Student: How does an antibody grip a site made of strands and loops, where exposed backbone and greasy patches sit among charged side chains? The target is the iron-sulfur cluster assembly protein CyaY from Thioalkalivibrio sulfidiphilus.

Its sequence is: MADISFSLHAEQTLESLLERMSEFDALADLDMDIIDGVLTLEFDDGGKLILNRQEAASQIWLASPEGPAHFGYDADRDAWLNDRTGESLTDTLNRVLSAGCGETIRL

The starting antibody Fv is: VH: QVQLVQSGAEVKKPGASVKVSCKGSGYNFEESAIHWVRQAPGQRLEWIGEIFPMFRSKKYNQKFKGRVTLTVDISASTAYMELSSLRSEDTAVYYCARSPPAGITDIWGQGTLVTVSS VL: DVVMTQSPLSLPVTPGEPASISCRSSQSLLSVFGKNYLNWYLQKPGQSPQLLIYGASNRASGVPDRFSGSGSGTDFTLKISRVEAEDVGVYYCMQDLQLPYTFGQGTKVEIK

Computed backbone of the complex, before any changes:
């Protein structure tokens, strides 16, 4: 695990997530983009999923139909974990995306 | 200045419903959760539920599930709490409170007294 | 539900003296990253609650430094280093880790 800044690591995470999401037919036609470090996805019904970086907290913040969630990086697990529940960002996104598009998503 | 302004006091009979409004101003209404909390006379504060306006996502205290409905009108920057099948023990002051993305209820409305009596 | 227990429930104080309020939770409020999801509110007579302390120890904006919070896990304390007349009211602890969010019974602070 190289020493990289939170800012670079979070940016790489969001870019990787966008690319992986684009590989699913169910998601590929949705309005998805990263603008100014903010990943936004709009579902067909107008609902949104928003991921951004919170530098002061060294966290990735998610706003979704489940409400807001804040993820810190755990180097031992090589994962972003919910700071309340310990659930990974990937597991959270799989659940939210699957619910939003009506098909199973596994990033 | 961030403000939450609630509708006025209500007097209801058992079995009726009440709908309390909570209008937010001075912030981006859809980006913060609205919580509902009540306080019966001489009792502790009791969390009822929350609504996140952007997604209309809702969470309820199971104690109230089935009797409480949370809604929002984003264009009016207003949240609503409707409580049905009222009983005398529902007599309380009902508060709305804002939770910004950090998850802390930092601004509270002035409260709405709901009195349920025959 | 996480049960929140405050003591004392009534706290008469002399102005200028310190006050201390205890709050216990039935389950740990400490997250995986070491944050405590414990908040303190003051409800002054005739007013709605106002946030004093969040995350066990962080003062909210505008809150005087005579208020401090401490503790971790299941045991928390709010201290007022020098009570002033404007500090009267009911103090509540509240946990926002697990749904439903829950409050303590309240501690009524009044001038004796």
């Amino acid at each position: 695990m190289a020493d990289i800044s939170f800012s670079l690591h979070a940016e790489q995470t969001l870019e990787s997530l966008l690319e992986r999401m684009s590989e699913f037919d169910a998601l590929a036609d949705l309005d998805m983009d990263i603008i100014d470090g903010v990943l936004t996805l709009e579902f067909d019904d107008g609902g949104k999923l928003i991921l951004n970086r919170q530098e002061a907290a060294s966290q990735i913040w998610l706003a979704s139909p489940e409400g807001p969630a804040h993820f810190g990086y755990d180097a031992d697990r090589d994962a972003w974990l919910n700071d309340r529940t310990g659930e990974s960002l990937t597991d959270t996104l799989n659940r939210v995306l699957s619910a939003g598009c009506g098909e199973t998503i596994r990033l | 200045q961030v403000q939450l302004v609630q509708s006025g006091a209500e007097v209801k009979k058992p079995g009726a419903s009440v709908k309390v409004s909570c209008k937010g101003s001075g912030y981006n209404f859809e980006e913060s959760a609205i919580h509902w909390v009540r306080q019966a006379p001489g009792q502790r504060l009791e969390w009822i539920g929350e609504i996140f306006p952007m997604f209309r996502s809702k969470k309820y205290n199971q104690k109230f599930k089935g009797r409480v409905t949370l809604t929002v009108d984003i264009s009016a920057s207003t949240a609503y709490m409707e409580l049905s099948s009222l009983r005398s023990e529902d007599t309380a002051v009902y508060y709305c409170a804002r939770s910004p993305p950090a998850g802390i209820t930092d601004i509270w409305g002035q409260g709405t007294l709901v009195t349920v009596s025959s | 539900d996480v049960v929140m227990t405050q003591s004392p429930l009534s706290l008469p104080v002399t102005p200028g003296e310190p006050a201390s309020i205890s709050c216990r939770s039935s389950q740990s409020l400490l997250s995986v990253f070491g944050k405590n999801y414990l908040n303190w509110y003051l409800q002054k007579p005739g007013q709605s609650p106002q946030l004093l302390i969040y995350g066990a120890s962080n003062r909210a904006s505008g809150v005087p430094d005579r208020f401090s919070g401490s503790g971790s896990g299941t045991d928390f304390t709010l201290k007022i280093s020098r009570v002033e007349a404007e500090d009267v009211g009911v103090y509540y602890c509240m946990q926002d880790l697990q749904l439903p969010y829950t409050f303590g019974q309240g501690t009524k602070v009044e001038i004796k």

Tutor: It must cover nonpolar surface while finding partners for any polar groups it buries. All the structures and binding outcomes here are computed, not measured. Binder residues carry HC or LC, for heavy or light chain; other residues are the target's. Numbering is sequential along each chain, and each candidate is compared with the incumbent, the best design so far.

Student: LC Phe33 rests against target Gly72, Tyr73, Leu81 and Asp83. Is LC Phe33→Leu positive, negative or null for affinity?

Tutor: Strongly negative, by prediction, so the starting design stays. No reliable bound arrangement emerges, leaving no contacts to explain the loss.

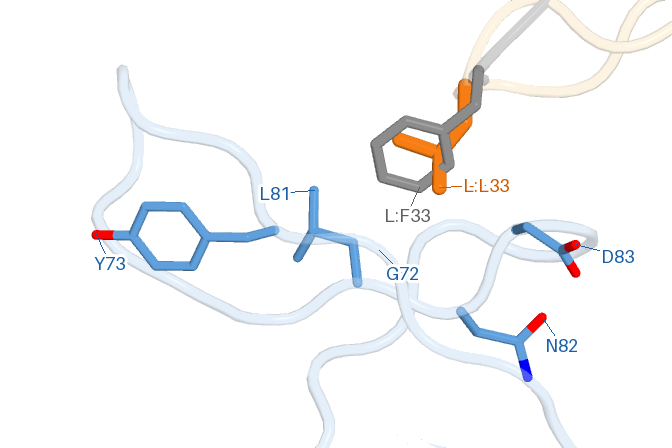
LC Phe33→Leu, with the old side chain gray, the new one orange, and target residues including Gly72, Tyr73, Leu81 and Asp83 blue. These views use one predicted model apiece and draw its polar contacts as dashes; the discussion ignores those that don't recur across predictions.

Student: HC Lys58 has no consistent target contact, and HC Ala102 grazes His70. Would HC Lys58→Pro + HC Ala102→Ser be worth keeping?

Tutor: Yes, predicted binding improves, and both enter the incumbent. The proline makes no lasting contact either, while the serine brushes Trp61 and His70. Proline might stiffen its loop, but this pairing cannot show which mutation helps.

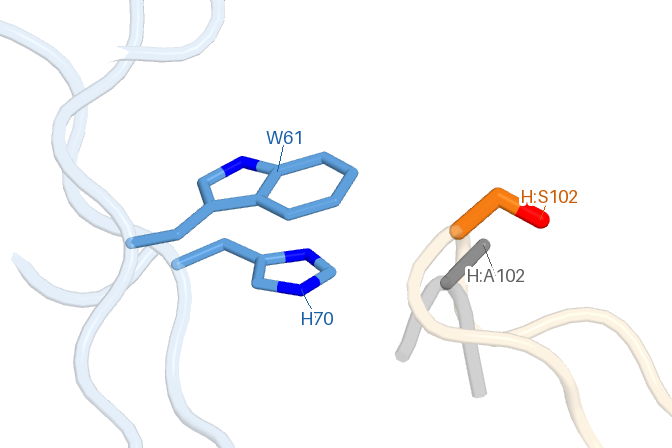
HC Ala102→Ser beside target Trp61 and His70.

Student: LC Tyr101 only just reaches Arg84. True or false: LC Tyr101→Leu binds less tightly than the incumbent.

Tutor: False; it is predicted to bind more tightly and is carried forward. The leucine has no persistent target contact, so the contacts leave this gain unexplained.

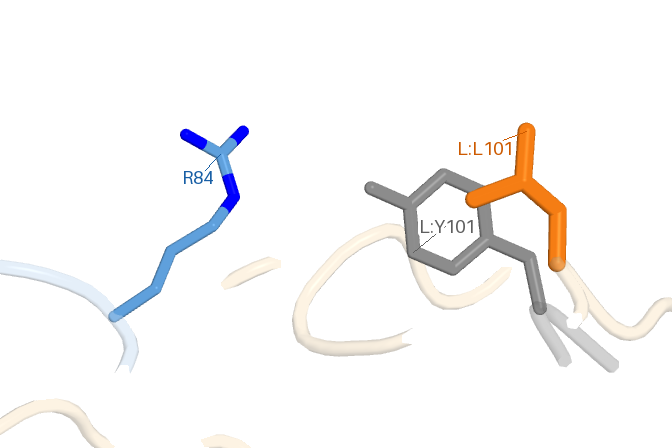
LC Tyr101→Leu with target Arg84.

Student: LC Phe33 now touches Asp74 as well as its earlier partners. Would LC Phe33→Leu compromise the hold in this background?

Tutor: Yes, the modelled hold weakens, and phenylalanine stays. Leucine keeps Gly72, Leu81 and Asp83 but loses Tyr73 and Asp74. The HC Ser57 hydrogen bond to Pro65 and the LC Asp96 salt bridge to Arg84 also go. A flat ring probably covers this stretch of strand better than a smaller, branched side chain.

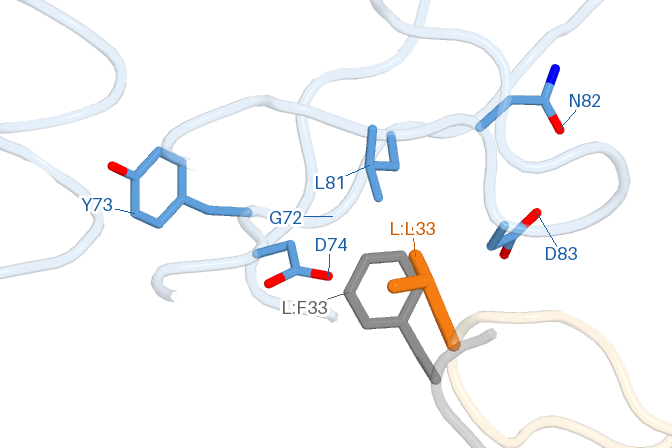
LC Phe33→Leu near target Gly72, Tyr73, Asp74, Leu81 and Asp83.

Student: HC Ser57 hydrogen-bonds to the Pro65 backbone. LC Tyr37 hydrogen-bonds to Asp83 and lies against it and Arg84. How would you rate HC Ser57→Ala + LC Tyr37→Phe?

Tutor: Null, according to the prediction, so neither is adopted. Both hydrogen bonds vanish, as does the LC Asp96 salt bridge. The alanine skims Pro65, the ring still meets Asp83 and Arg84, and HC Ser102 settles against Trp61. Perhaps those bonds earn little more than bonds to water would.

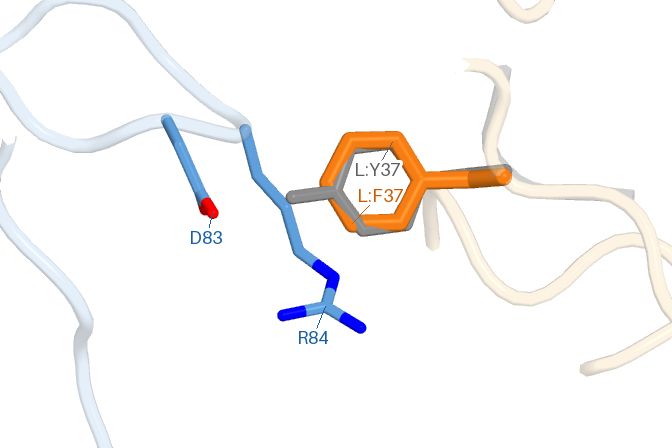
LC Tyr37→Phe beside target Asp83 and Arg84.

Student: HC Ala33 makes no regular contact with the target. If HC Ala33→Leu were adopted, would it be worth keeping?

Tutor: Yes, computed binding improves, and it joins the incumbent. Leucine reaches Pro68, probably filling space that a methyl group leaves open and burying more of that nonpolar ring.

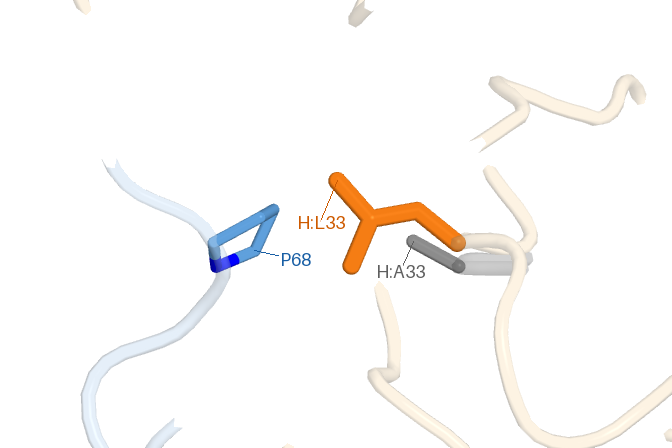
HC Ala33→Leu with target Pro68.

Student: LC Asp96 holds Arg84 through a backbone hydrogen bond and a salt bridge. True or false: LC Asp96→Glu binds less tightly.

Tutor: False; predicted binding is roughly equal, and aspartate remains. Glutamate keeps the backbone bond but loses the salt bridge, while the HC Gly103 backbone gains a bond to Arg84. Either that compensates or the bridge is worth little.

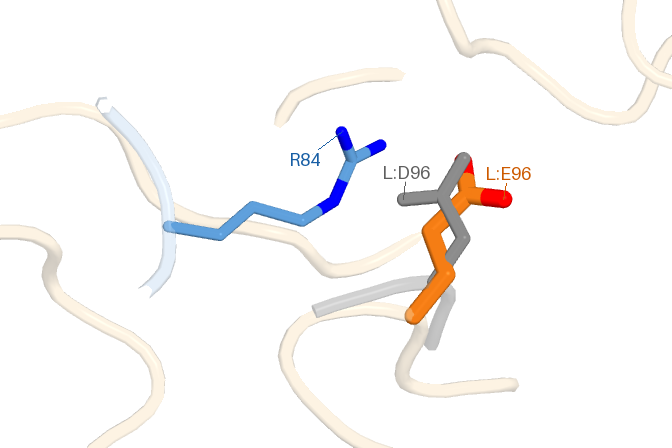
LC Asp96→Glu beside target Arg84.

Student: HC Phe52 covers Ala63, Gly67 and Pro68. Would HC Phe52→Ala likely loosen the grip?

Tutor: Yes, a weaker grip is expected, so the ring is retained. Alanine makes no sustained contact, and both the LC Ser31 bond to the Asp83 backbone and the LC Asp96 salt bridge disappear. A methyl group seems too short to reach this target loop.

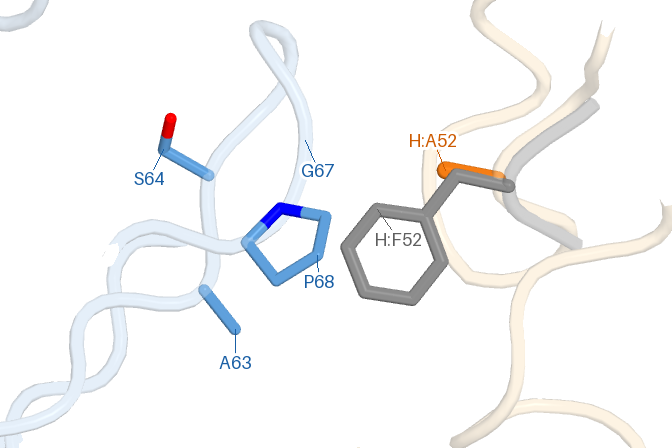
HC Phe52→Ala with target Ala63, Ser64, Gly67 and Pro68.

Student: HC Ser102 lightly touches Trp61 and His70. Rate the reversion HC Ser102→Ala for affinity.

Tutor: Most likely null, as modelled; serine stays. Alanine makes the same faint contacts, while HC Met54 picks up Lys48 and LC Phe33 picks up Asp74. The hydroxyl looks dispensable, which hints that HC Pro58 supplies the earlier paired gain, although the background has since changed.

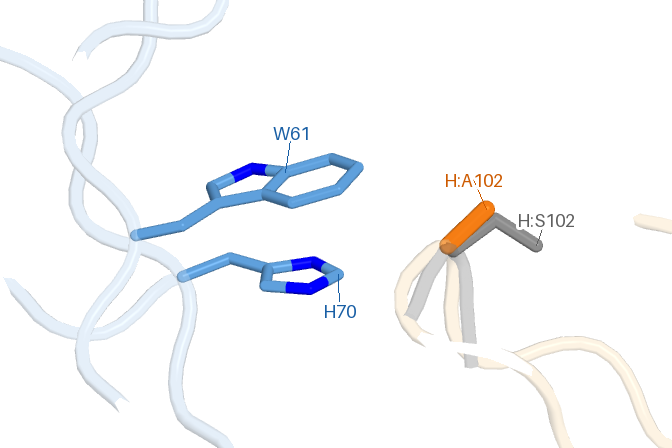
HC Ser102→Ala near target Trp61 and His70.

Student: HC Phe55 lies along Lys48, Ala63, Ser64 and Pro65, while HC Phe52 covers Ala63, Gly67 and Pro68. Is HC Phe52→Leu + HC Phe55→Tyr worth adopting?

Tutor: No, predicted binding declines sharply. Leucine merely grazes Ser64, Gly67 and Pro68. Tyrosine keeps the packing and adds hydrogen bonds to the backbone of Lys48, Ala63 and Ser64, but the HC Ser57 bond and LC Asp96 salt bridge are lost. Reduced packing at HC position 52 would fit the alanine result, though the tyrosine may share the blame.

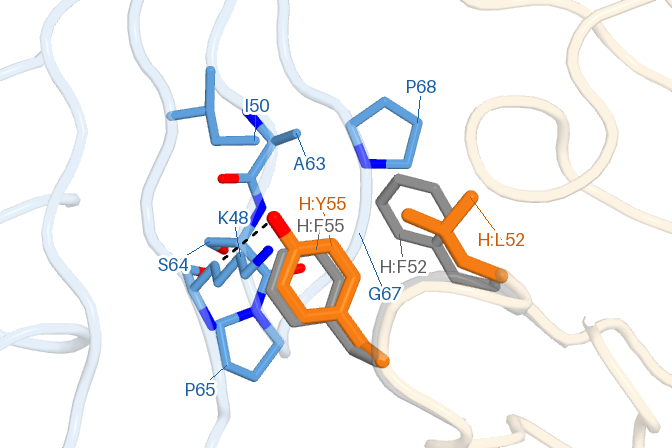
HC Phe52→Leu + HC Phe55→Tyr among target Lys48, Ala63, Ser64, Pro65, Gly67 and Pro68.

Student: Return to HC Ser102, at the fringe of Trp61 and His70. True or false: HC Ser102→Lys weakens binding.

Tutor: False; computed binding is about level, and the incumbent stands. Lysine leans on Trp61, HC Gly103 bonds to Arg84, and LC Phe33 and LC Tyr37 add packing against Asp74 and Asp83, respectively. The position appears tolerant, and the extra contacts bring no evident benefit.

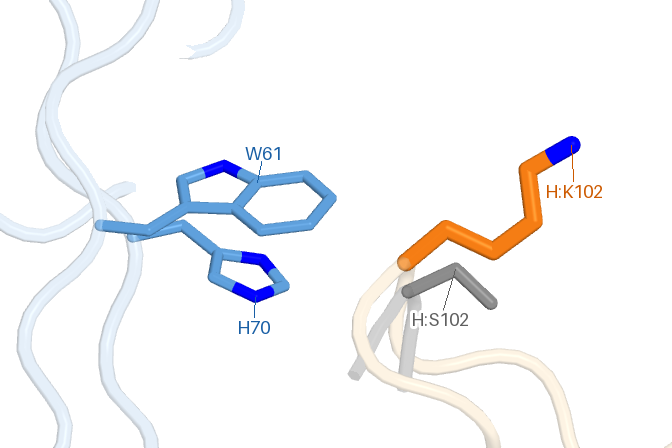
HC Ser102→Lys with target Trp61 and His70.

Student: HC Pro101 sits against Trp61, and its backbone hydrogen-bonds to His70. HC Phe55 still meets Lys48 and Ala63 through Pro65. Would HC Phe55→Asp + HC Pro101→Leu compromise the hold?

Tutor: Yes, severely in the prediction, so both are dropped. Aspartate trades Ala63 for Gly47 and bonds to the Lys48 backbone. Leucine keeps proline's contacts and adds Pro68, and further contacts form elsewhere. Placing a charge where a ring sat may be costly, as may losing proline's rigidity, but the pair does not separate these effects.

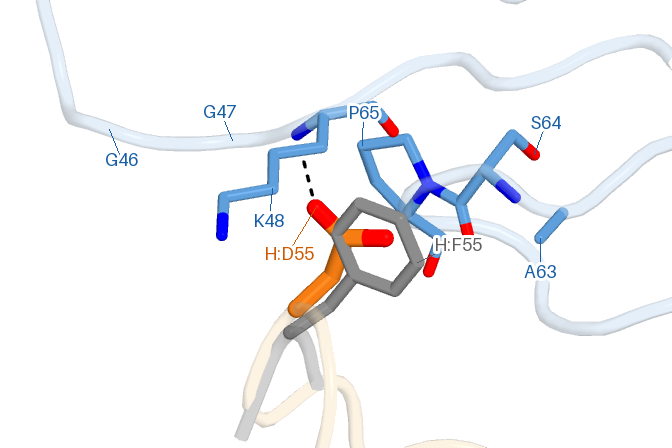
HC Phe55→Asp near target Gly47, Lys48, Ala63, Ser64 and Pro65.

Student: LC Tyr37 bonds to Asp83 and rests on Arg84. Is LC Tyr37→Glu positive, negative or null?

Tutor: Slightly negative for predicted affinity, so tyrosine stays. Glutamate keeps the Arg84 packing and forms a salt bridge there, but LC Asp96 loses its own. Asp83 loses its bonds from this position and LC Ser31, gaining a backbone bond with LC Val32. The likely effect is to swap one bridge for another while bringing negative charge near Asp83.

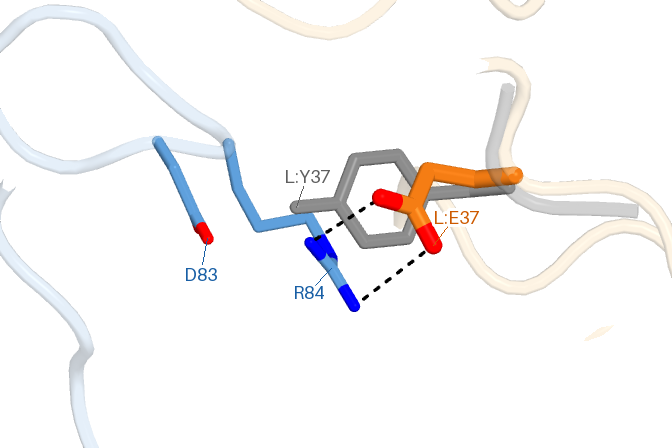
LC Tyr37→Glu beside target Asp83 and Arg84.

Student: LC Leu97 presses against Arg84, and LC Phe33 against Gly72, Tyr73, Leu81 and Asp83. Would LC Phe33→Trp + LC Leu97→Asp be worth keeping?

Tutor: No, modelled binding falls steeply. Tryptophan gains Asn82 but loses Tyr73, and aspartate scarcely reaches Arg84. At Asp83, LC Tyr37 adds packing while LC Ser31 loses its bond. The larger ring may fit poorly, or Arg84 may prefer a nonpolar neighbour here; either mutation could be responsible.

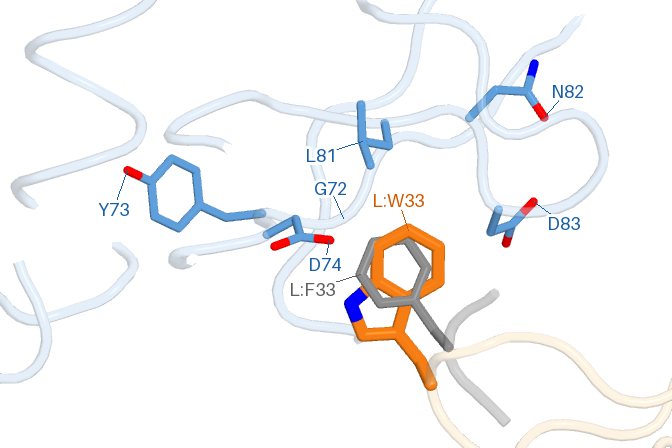
LC Phe33→Trp with target Gly72, Tyr73, Leu81, Asn82 and Asp83.

Student: HC Pro101 engages Trp61 and His70, and LC Leu97 engages Arg84. True or false: HC Pro101→Arg + LC Leu97→Asp binds less tightly than the incumbent.

Tutor: True, far less tightly by prediction, so neither is kept. Arginine preserves proline's contacts, while aspartate again only brushes Arg84. The LC Asp96 salt bridge and the LC Phe33 contact with Tyr73 are lost. Both candidates carrying this aspartate fare badly, which makes it suspect without isolating it.

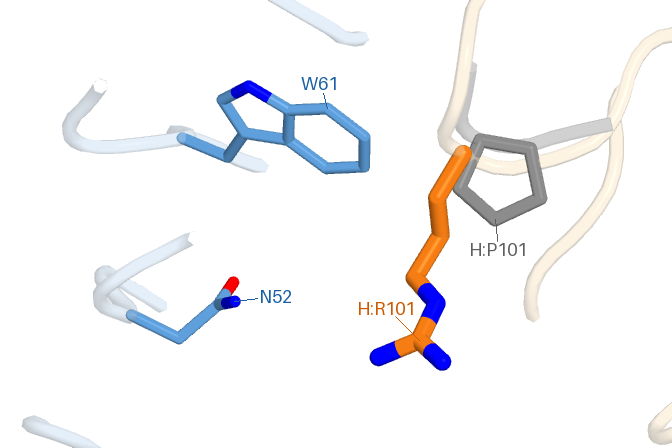
HC Pro101→Arg with target Asn52 and Trp61.

Student: Would HC Pro101→Ile alone, at that same contact with Trp61 and His70, compromise the hold?

Tutor: Yes, the hold is expected to weaken, and proline stays. Isoleucine retains both contacts and others appear elsewhere, including HC Lys59 against Glu66, so contacts do not explain the decline. Proline may hold its loop in a shape ready for binding, which would fit the leucine and arginine candidates too.

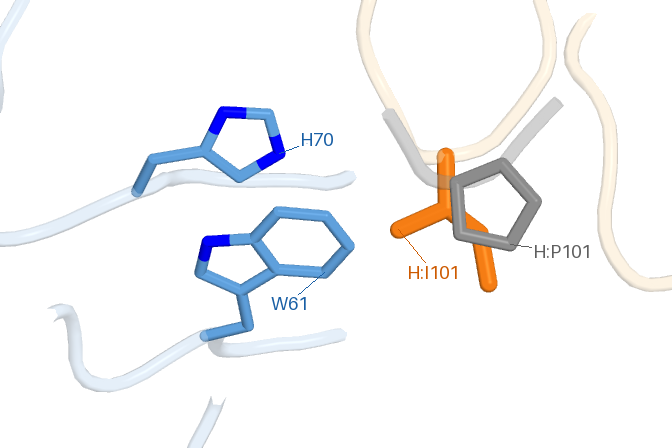
HC Pro101→Ile beside target Trp61 and His70.

Student: Which design comes out best overall?

Tutor: The one carrying HC Ala33→Leu + HC Lys58→Pro + HC Ala102→Ser + LC Tyr101→Leu. It is predicted to bind far better than the start, with a confidently modelled interface.

Its sequence is: VH: QVQLVQSGAEVKKPGASVKVSCKGSGYNFEESLIHWVRQAPGQRLEWIGEIFPMFRSPKYNQKFKGRVTLTVDISASTAYMELSSLRSEDTAVYYCARSPPSGITDIWGQGTLVTVSS VL: DVVMTQSPLSLPVTPGEPASISCRSSQSLLSVFGKNYLNWYLQKPGQSPQLLIYGASNRASGVPDRFSGSGSGTDFTLKISRVEAEDVGVYYCMQDLQLPLTFGQGTKVEIK

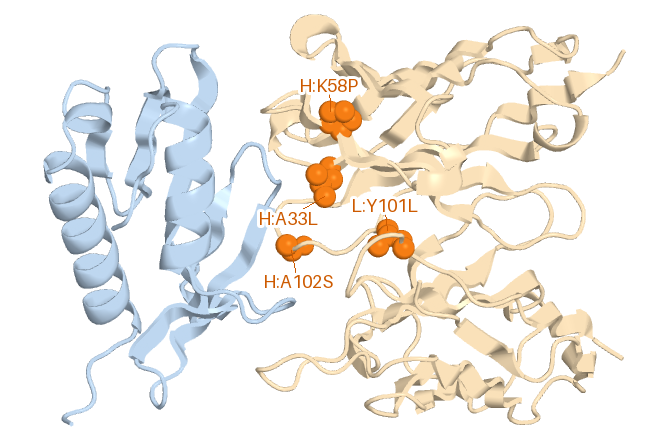
The whole final complex, with the target pale blue, the binder pale orange and the side chains that differ from the start as orange spheres.

Student: What does this target want from a binder, then?

Tutor: The predictions favor well-fitted nonpolar cover. Around target Ala63 to Pro68, that means an aromatic ring at HC Phe52 and an aliphatic side chain reaching Pro68 at HC Leu33. HC Phe55 also covers this patch, though it is never changed alone. Across Gly72, Tyr73 and Leu81 they favor LC Phe33, and against Trp61, HC Pro101. LC Leu97 is probably best left nonpolar beside Arg84. Away from direct contact, they favor LC Leu101 and, less certainly, HC Pro58.

The polar positions look more forgiving. HC position 102 accepts alanine, serine or lysine, LC position 96 takes either acid, and the hydroxyls of HC Ser57 and LC Tyr37 can go together with little predicted change. The predictions argue against shrinking HC Phe52 or LC Phe33, replacing HC Pro101, or adding acids simply because Arg84 or Lys48 is nearby.